# Side-chain substitutions in a minibinder against a Klebsiella aldo/keto reductase

A phenylalanine in a loop, just ahead of a short strand, is the landmark of this site on an aldo/keto reductase from Klebsiella pneumoniae. The binder paired with it is a 69-residue minibinder.

Target sequence: IDNRDVDSLIRQALKAGFRHFDTAQAYFNEDGVGRALRYTEVPREQLFITSKIRGRDMGYARTLVSFNETLERLGVEYLELFLIHWPIPAKNLYVETWEASIELEASGLIRSIGVSNFTCQHIERLIEDTGVVSAVNQLELHPHFQQCDVRDYHHEAGIAIQSYSPFGSNGAAVLR

Starting binder: LSHLKHTFEEMFEKAREVMKELGIKEIKPENKTDILFFDIVTLWLESDNGITIFIKGDENGVSYAVERN

Predicted structure:
Amino acid sequence: IDNRDVDSLIRQALKAGFRHFDTAQAYFNEDGVGRALRYTEVPREQLFITSKIRGRDMGYARTLVSFNETLERLGVEYLELFLIHWPIPAKNLYVETWEASIELEASGLIRSIGVSNFTCQHIERLIEDTGVVSAVNQLELHPHFQQCDVRDYHHEAGIAIQSYSPFGSNGAAVLR
Amino acid sequence: LSHLKHTFEEMFEKAREVMKELGIKEIKPENKTDILFFDIVTLWLESDNGITIFIKGDENGVSYAVERN
Repeated sequence: IDNRDVDSLIRQALKAGFRHFDTAQAYFNEDGVGRALRYTEVPREQLFITSKIRGRDMGYARTLVSFNETLERLGVEYLELFLIHWPIPAKNLYVETWEASIELEASGLIRSIGVSNFTCQHIERLIEDTGVVSAVNQLELHPHFQQCDVRDYHHEAGIAIQSYSPFGSNGAAVLR
Repeated sequence: LSHLKHTFEEMFEKAREVMKELGIKEIKPENKTDILFFDIVTLWLESDNGITIFIKGDENGVSYAVERN
């Protein structure tokens, strides 16, 4: 979505009573989100803003720099939620990225830190190496596909699942 | 713009339509999430009855799904 279209969408969503806005660096629209949020009459504390670190900016030092750029694009002083967008195991950078996120949370710049598209094994490694359990794992879960072990793991670990694309087909889940 | 086939107004109207079909009169502001994917927009509306409505707008148009949490 173009930055101009995002600005219009956010303004319409605010009028429709939406208060949670989920974006990412890789969507290339944080500037547009920021413009809409800058001029809203809705108090900042009533908004919940999520963004996500893109793969090219993973790593401890790069995440710290890149996060500040996200705050600047959004025009906010903190985020409610910041996610590692993808683990990208081949880069082997997601633990370092998590360590930077932990530091940002400790400094008060992020209220909660989480991950997206992580497997249980990836989360286990984060716990083993840092001792910190993700608040959230944002996953694509299909309505017709059962992921009992995934749901059970997250429930037992105290990790919230956010489903970002539950569609298998239009309308099939509506009547159930 | 050419890959986005529906106005945002159509997405919000679909949300109201699905809420009406399901007997959901309103959803609290804190339970309304706008998720901004690259070429996809999803409205995520959580009702007090444990029903979640997802409205998706993409290059194929507006669609929806319903999930019980």

Every structure and every effect on binding described here comes from computation, not from experiment. Each round makes substitutions in the template, meaning the best design so far, and is judged against it.

## Round 1: F38→M

The substitution F38→M, in a binder loop, is predicted to make little difference. A flexible side chain replaces a rigid ring, but neither the starting binder nor the variant can be placed reliably on the target, so there are no contacts to compare. The template keeps F38.

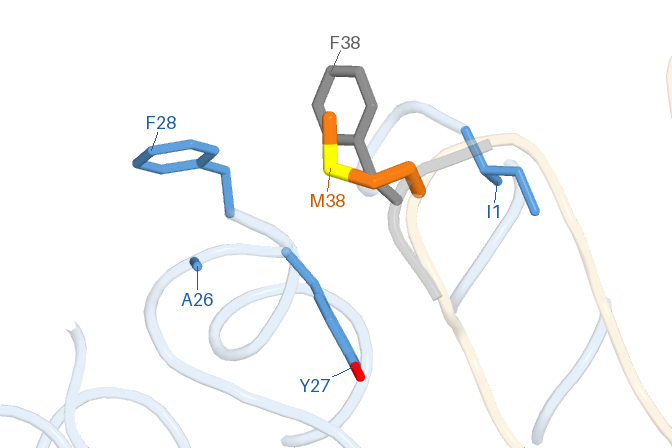
F38→M, with the old side chain in gray, the new one in orange, and target residues I1, A26, Y27 and F28 in blue. These views use one predicted model apiece and draw its polar contacts as dashes; only those that persist from model to model count as bonds in the text.

## Round 2: V66→M

With V66→M in its fourth strand, the design is a poorer predicted binder. Valine's branched side chain generally suits strands, which may matter, but with both placements uncertain no contact accounts for the drop. V66 stays.

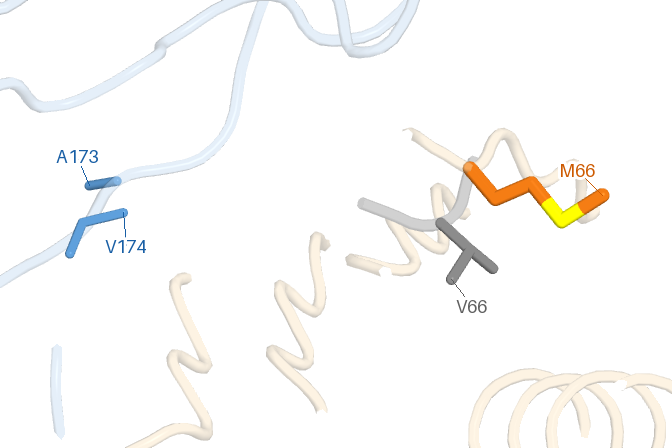
V66→M with target residues A173 and V174.

## Round 3: K32→V

K32→V, in the binder's first strand, is predicted to be harmful. It trades a long, positively charged side chain for a short hydrophobic one. The binding mode remains unresolved, leaving the cause open, and the substitution is dropped.

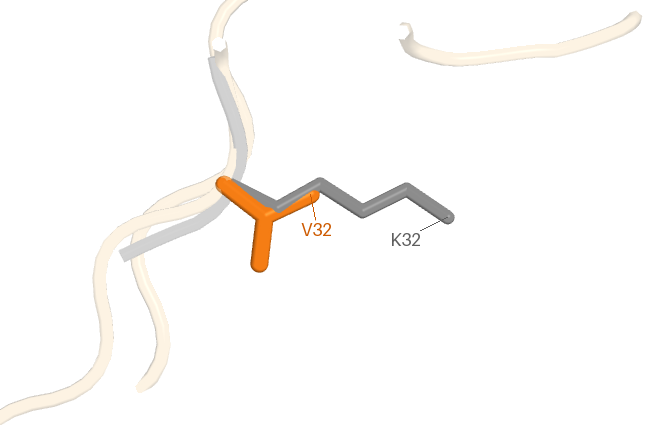
K32→V, with the old binder laid onto the new pose and no target residue near enough to draw.

## Round 4: F38→A + W44→K

Together, F38→A + W44→K give a far better predicted binder. The complex now takes a defined shape: binder A38 rests against target Y27, and K44, in the binder's second strand, donates a hydrogen bond to the backbone of target S163.

Removing two bulky rings may let the binder settle closer, and lysine's long arm is well suited to reaching a backbone carbonyl. Neither substitution is made alone here, so the gain belongs to the pair. Both enter the template.

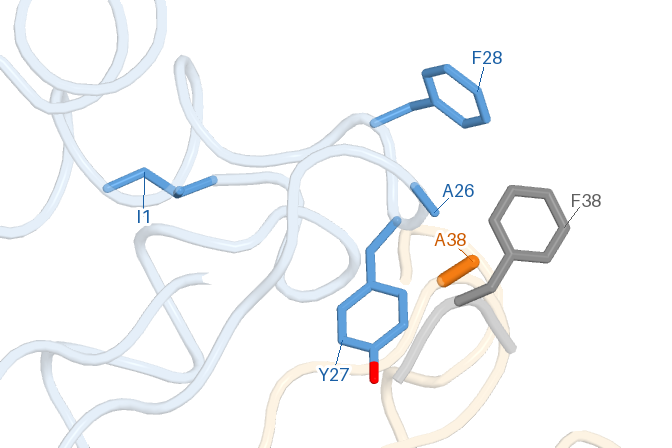
F38→A with target residues I1, A26, Y27 and F28.

## Round 5: K44→E

The charge reversal K44→E is predicted to be severely damaging. Where lysine bonds to the backbone of target S163, the glutamate variant has no dependable placement at all. A carboxylate cannot donate a hydrogen bond to a carbonyl, which suggests that this position needs suitable chemistry as well as relief from tryptophan's bulk. K44 is retained.

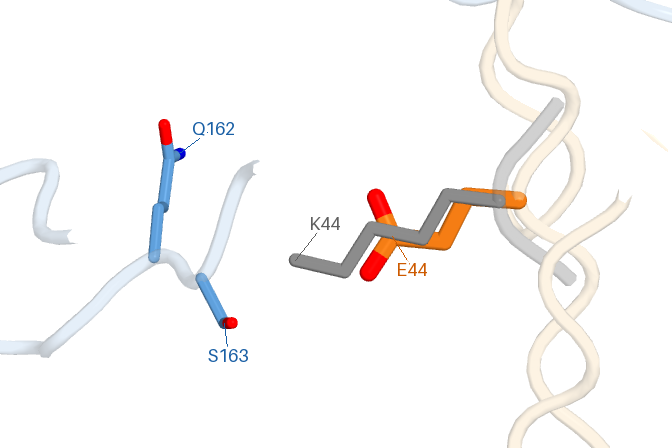
K44→E with target residues Q162 and S163.

## Round 6: L36→N

L36→N, in the binder's first strand, yields a much poorer predicted binder. In the template, the leucine nestles among target L9, I10 and F21, while its backbone hydrogen-bonds to target N29 and to the backbone of D22. With asparagine, the arrangement of the complex becomes uncertain.

The two side chains are similar in size, so polarity is the likely problem: an amide gives up water on burial and finds no partner among hydrocarbons. The template keeps L36.

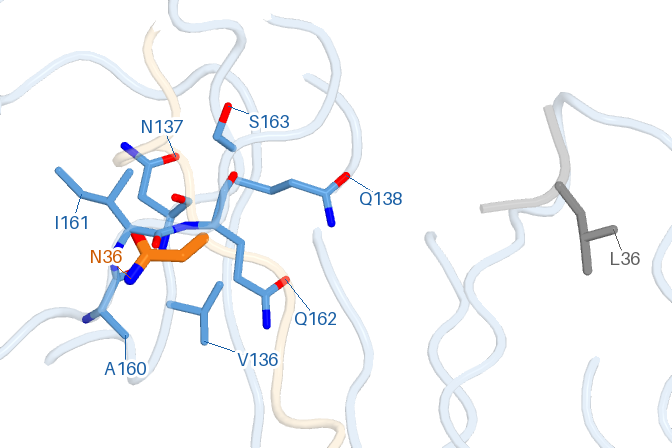
L36→N, with the variant laid onto the earlier design's pose, showing target residues V136 to Q138 and A160 to S163.

## Round 7: F54→V + I55→M

In the binder's third strand, F54→V + I55→M is predicted to be very harmful. Binder F54 lies against target S163, P166 and F167, whereas I55 makes no consistent contact with the target. The variant no longer docks in a well-defined way.

Valine probably cannot cover the proline and aromatic ring as phenylalanine does, although methionine at 55 could also disturb the binder's own fold. Neither is kept.

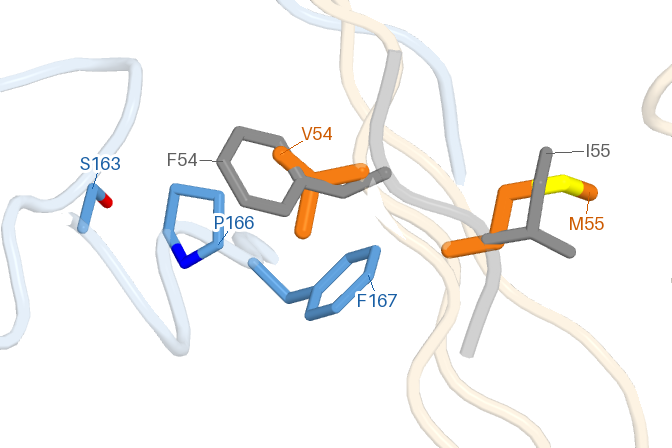
F54→V + I55→M, with the variant laid onto the earlier design's pose, showing target residues S163, P166 and F167.

## Round 8: D34→M

D34→M, in the first strand, is predicted to be advantageous. The aspartate faces target L9, A13 and F21, a nonpolar setting for a charge. Methionine keeps those contacts, also reaches target I10, and preserves the backbone pairing with target H20 and D22. It plausibly fills the patch better while avoiding the cost of burying a carboxylate.

The binder's helix adjusts too: F8 now meets target Q12, A13 and A16, while binder F12 leaves target L9, Q12 and A13. M34 joins the template.

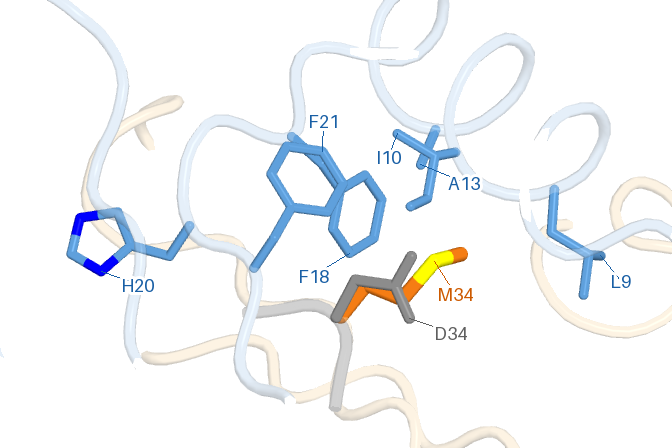
D34→M with target residues L9, I10, A13, F18, H20 and F21.

## Round 9: M34→L + I35→Y

The pair M34→L + I35→Y is predicted to be tolerated, without a gain. Binder L34 loses target A13 but holds L9, I10, F21 and the backbone pairing. Y35 touches target D22 and Y164, just as isoleucine does. In the helix, binder F8 moves from target Q12, A13 and A16 to D5, and binder F12 returns to target L9 and Q12.

Position 34 thus seems to accept more than one hydrophobic shape. The template is unchanged.

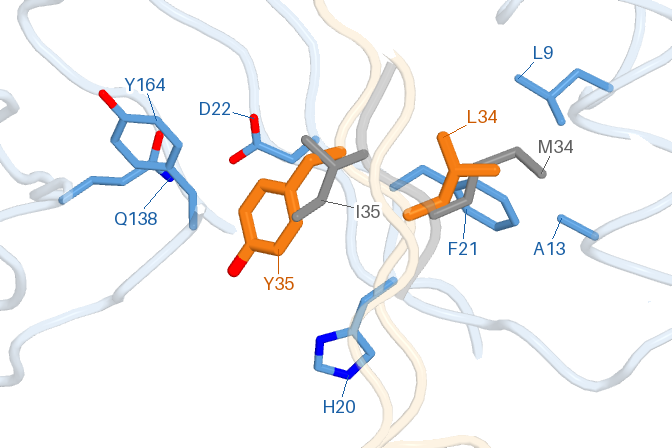
M34→L + I35→Y with target residues L9, A13, H20, F21, D22, Q138 and Y164.

## Round 10: K32→M + F37→K

Predicted binding is about the same after K32→M + F37→K. Binder M32 still lies along target G17 and F18 and pairs with the H20 backbone, but the hydrogen bonds to the backbones of A16 and R19 disappear. K37 takes over the contact with target Y27, and binder V66 gains a backbone hydrogen bond with target L175.

Both new side chains are long enough to offer some nonpolar surface, which may be sufficient here. Neither is carried forward.

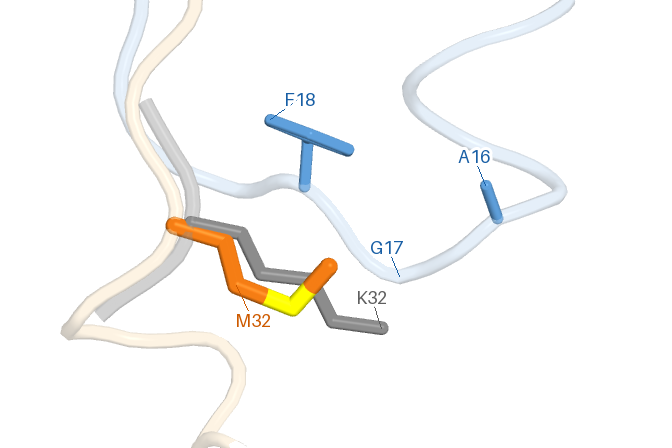
K32→M with target residues A16, G17 and F18.

## Round 11: T33→V + K44→T

The variant with T33→V + K44→T is a poorer predicted binder. V33 meets target H20 as threonine does, but T44 only grazes target F18 and S163, and the hydrogen bond to S163 is gone. Among other shifts, binder K32 loses its backbone bond with target R19.

Threonine is probably too short to stand in for lysine, though a cost from V33 cannot be excluded. T33 and K44 remain.

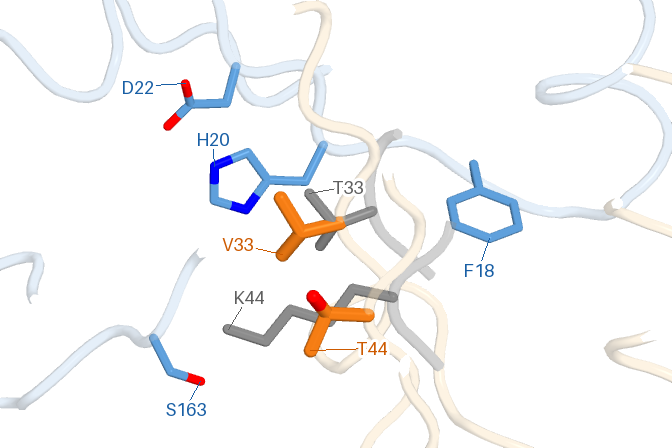
T33→V + K44→T with target residues F18, H20, D22 and S163.

## Round 12: H6→F + I35→L

Combining H6→F + I35→L is predicted to be helpful. Binder H6, in a loop, has no lasting contact with the target, whereas F6 leans on target L9. L35 keeps isoleucine's partners, target D22 and Y164. Farther away, binder E67 forms a salt bridge with target R151.

The new ring may extend the hydrophobic cover over the target's helix, but the two substitutions cannot be credited separately. Both pass into the template.

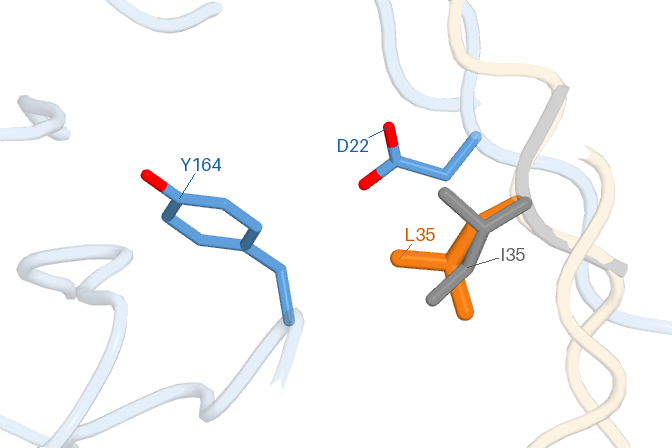
I35→L with target residues D22 and Y164.

## Round 13: K56→R

K56→R, in the third strand, is predicted to be harmless but no help. The contact shifts from target F167 to neighbouring P166, apparently an even trade between two long, positive side chains. The template keeps K56.

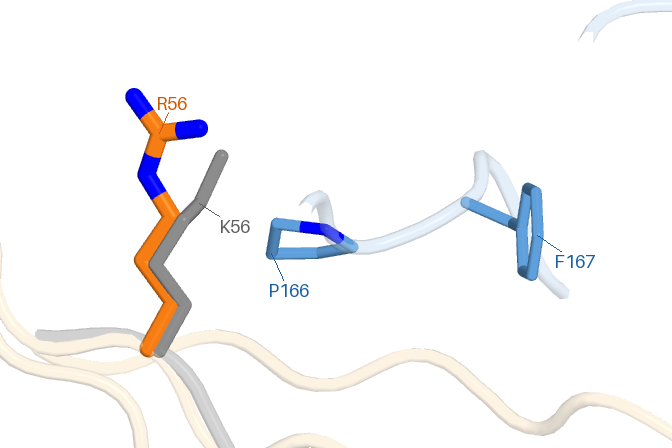
K56→R with target residues P166 and F167.

## Round 14: T33→Q + R68→Y

With T33→Q + R68→Y, the design is neither a better nor a poorer predicted binder. Q33 still rests on target H20. At the end of the fourth strand, R68 only brushes target R176, and Y68 likewise skims V174, L175 and R176.

Binder K32 loses its contact with target G17 and its backbone bonds with R19 and H20, while binder L36, F37 and A38 gain contacts with target F21, N29 and I1, respectively. These shifts may offset one another. Neither substitution is adopted.

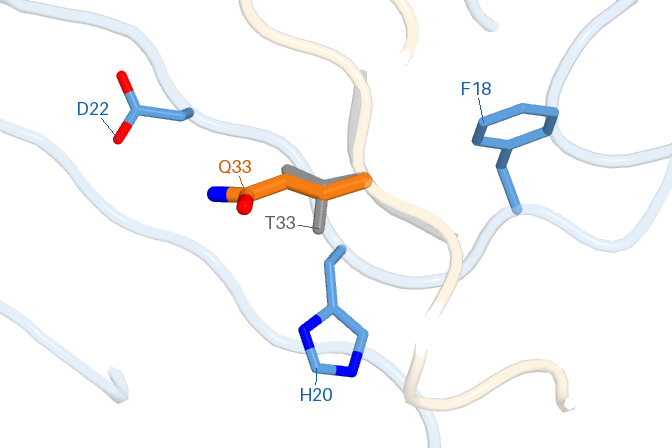
T33→Q with target residues F18, H20 and D22.

## Round 15: L43→F

In the second strand, L43→F is predicted to be neutral. Either side chain sits against target F18, so an aromatic partner seems to offer that ring nothing beyond leucine. Small changes elsewhere include binder A38 replacing D39 in bonding to the backbone of target I1, and binder F12 leaving target F18. L43 stays.

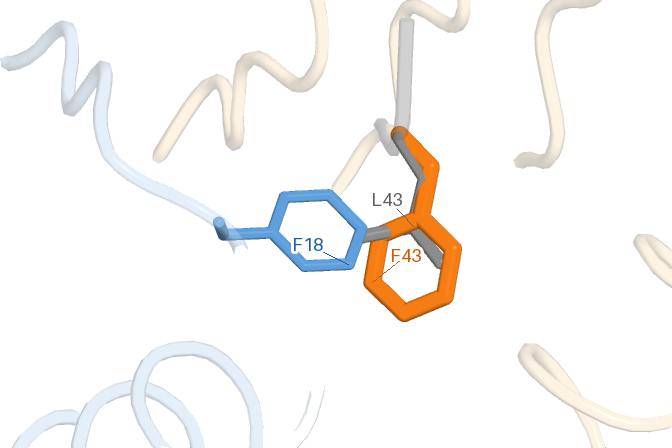
L43→F with target residue F18.

## The resulting design

The best design overall comes from round 12 and carries H6→F + D34→M + I35→L + F38→A + W44→K. It is a far better predicted binder than the start, and its interface is modelled with confidence.

Final binder: LSHLKFTFEEMFEKAREVMKELGIKEIKPENKTMLLFADIVTLKLESDNGITIFIKGDENGVSYAVERN

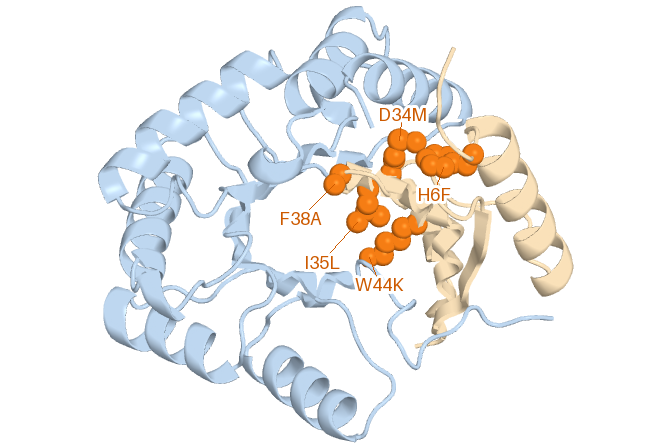
The whole final complex, with the target in pale blue, the binder in pale orange and the side chains that differ from the start as orange spheres.

## What this target wants from a binder

The predictions favor a binder strand whose backbone pairs with target H20 and D22 and which points hydrophobic side chains at target L9, I10, A13 and F21: methionine or leucine at 34, and leucine at 36. They also favor lysine at 44, a long, flexible donor for the backbone of target S163.

Support is less direct for positions changed only in pairs: phenylalanine at 54 against target P166 and F167, phenylalanine at 6 against target L9, and alanine at 38 beside target Y27. Target F18 is covered by nonpolar binder residues, with leucine or phenylalanine equally suitable at 43. Binder positions 33, 35, 37, 56 and 68 appear more permissive.

The predictions argue against a charge at 34, a polar amide at 36 and an acid at 44, and probably against shortening 44 or removing the ring at 54.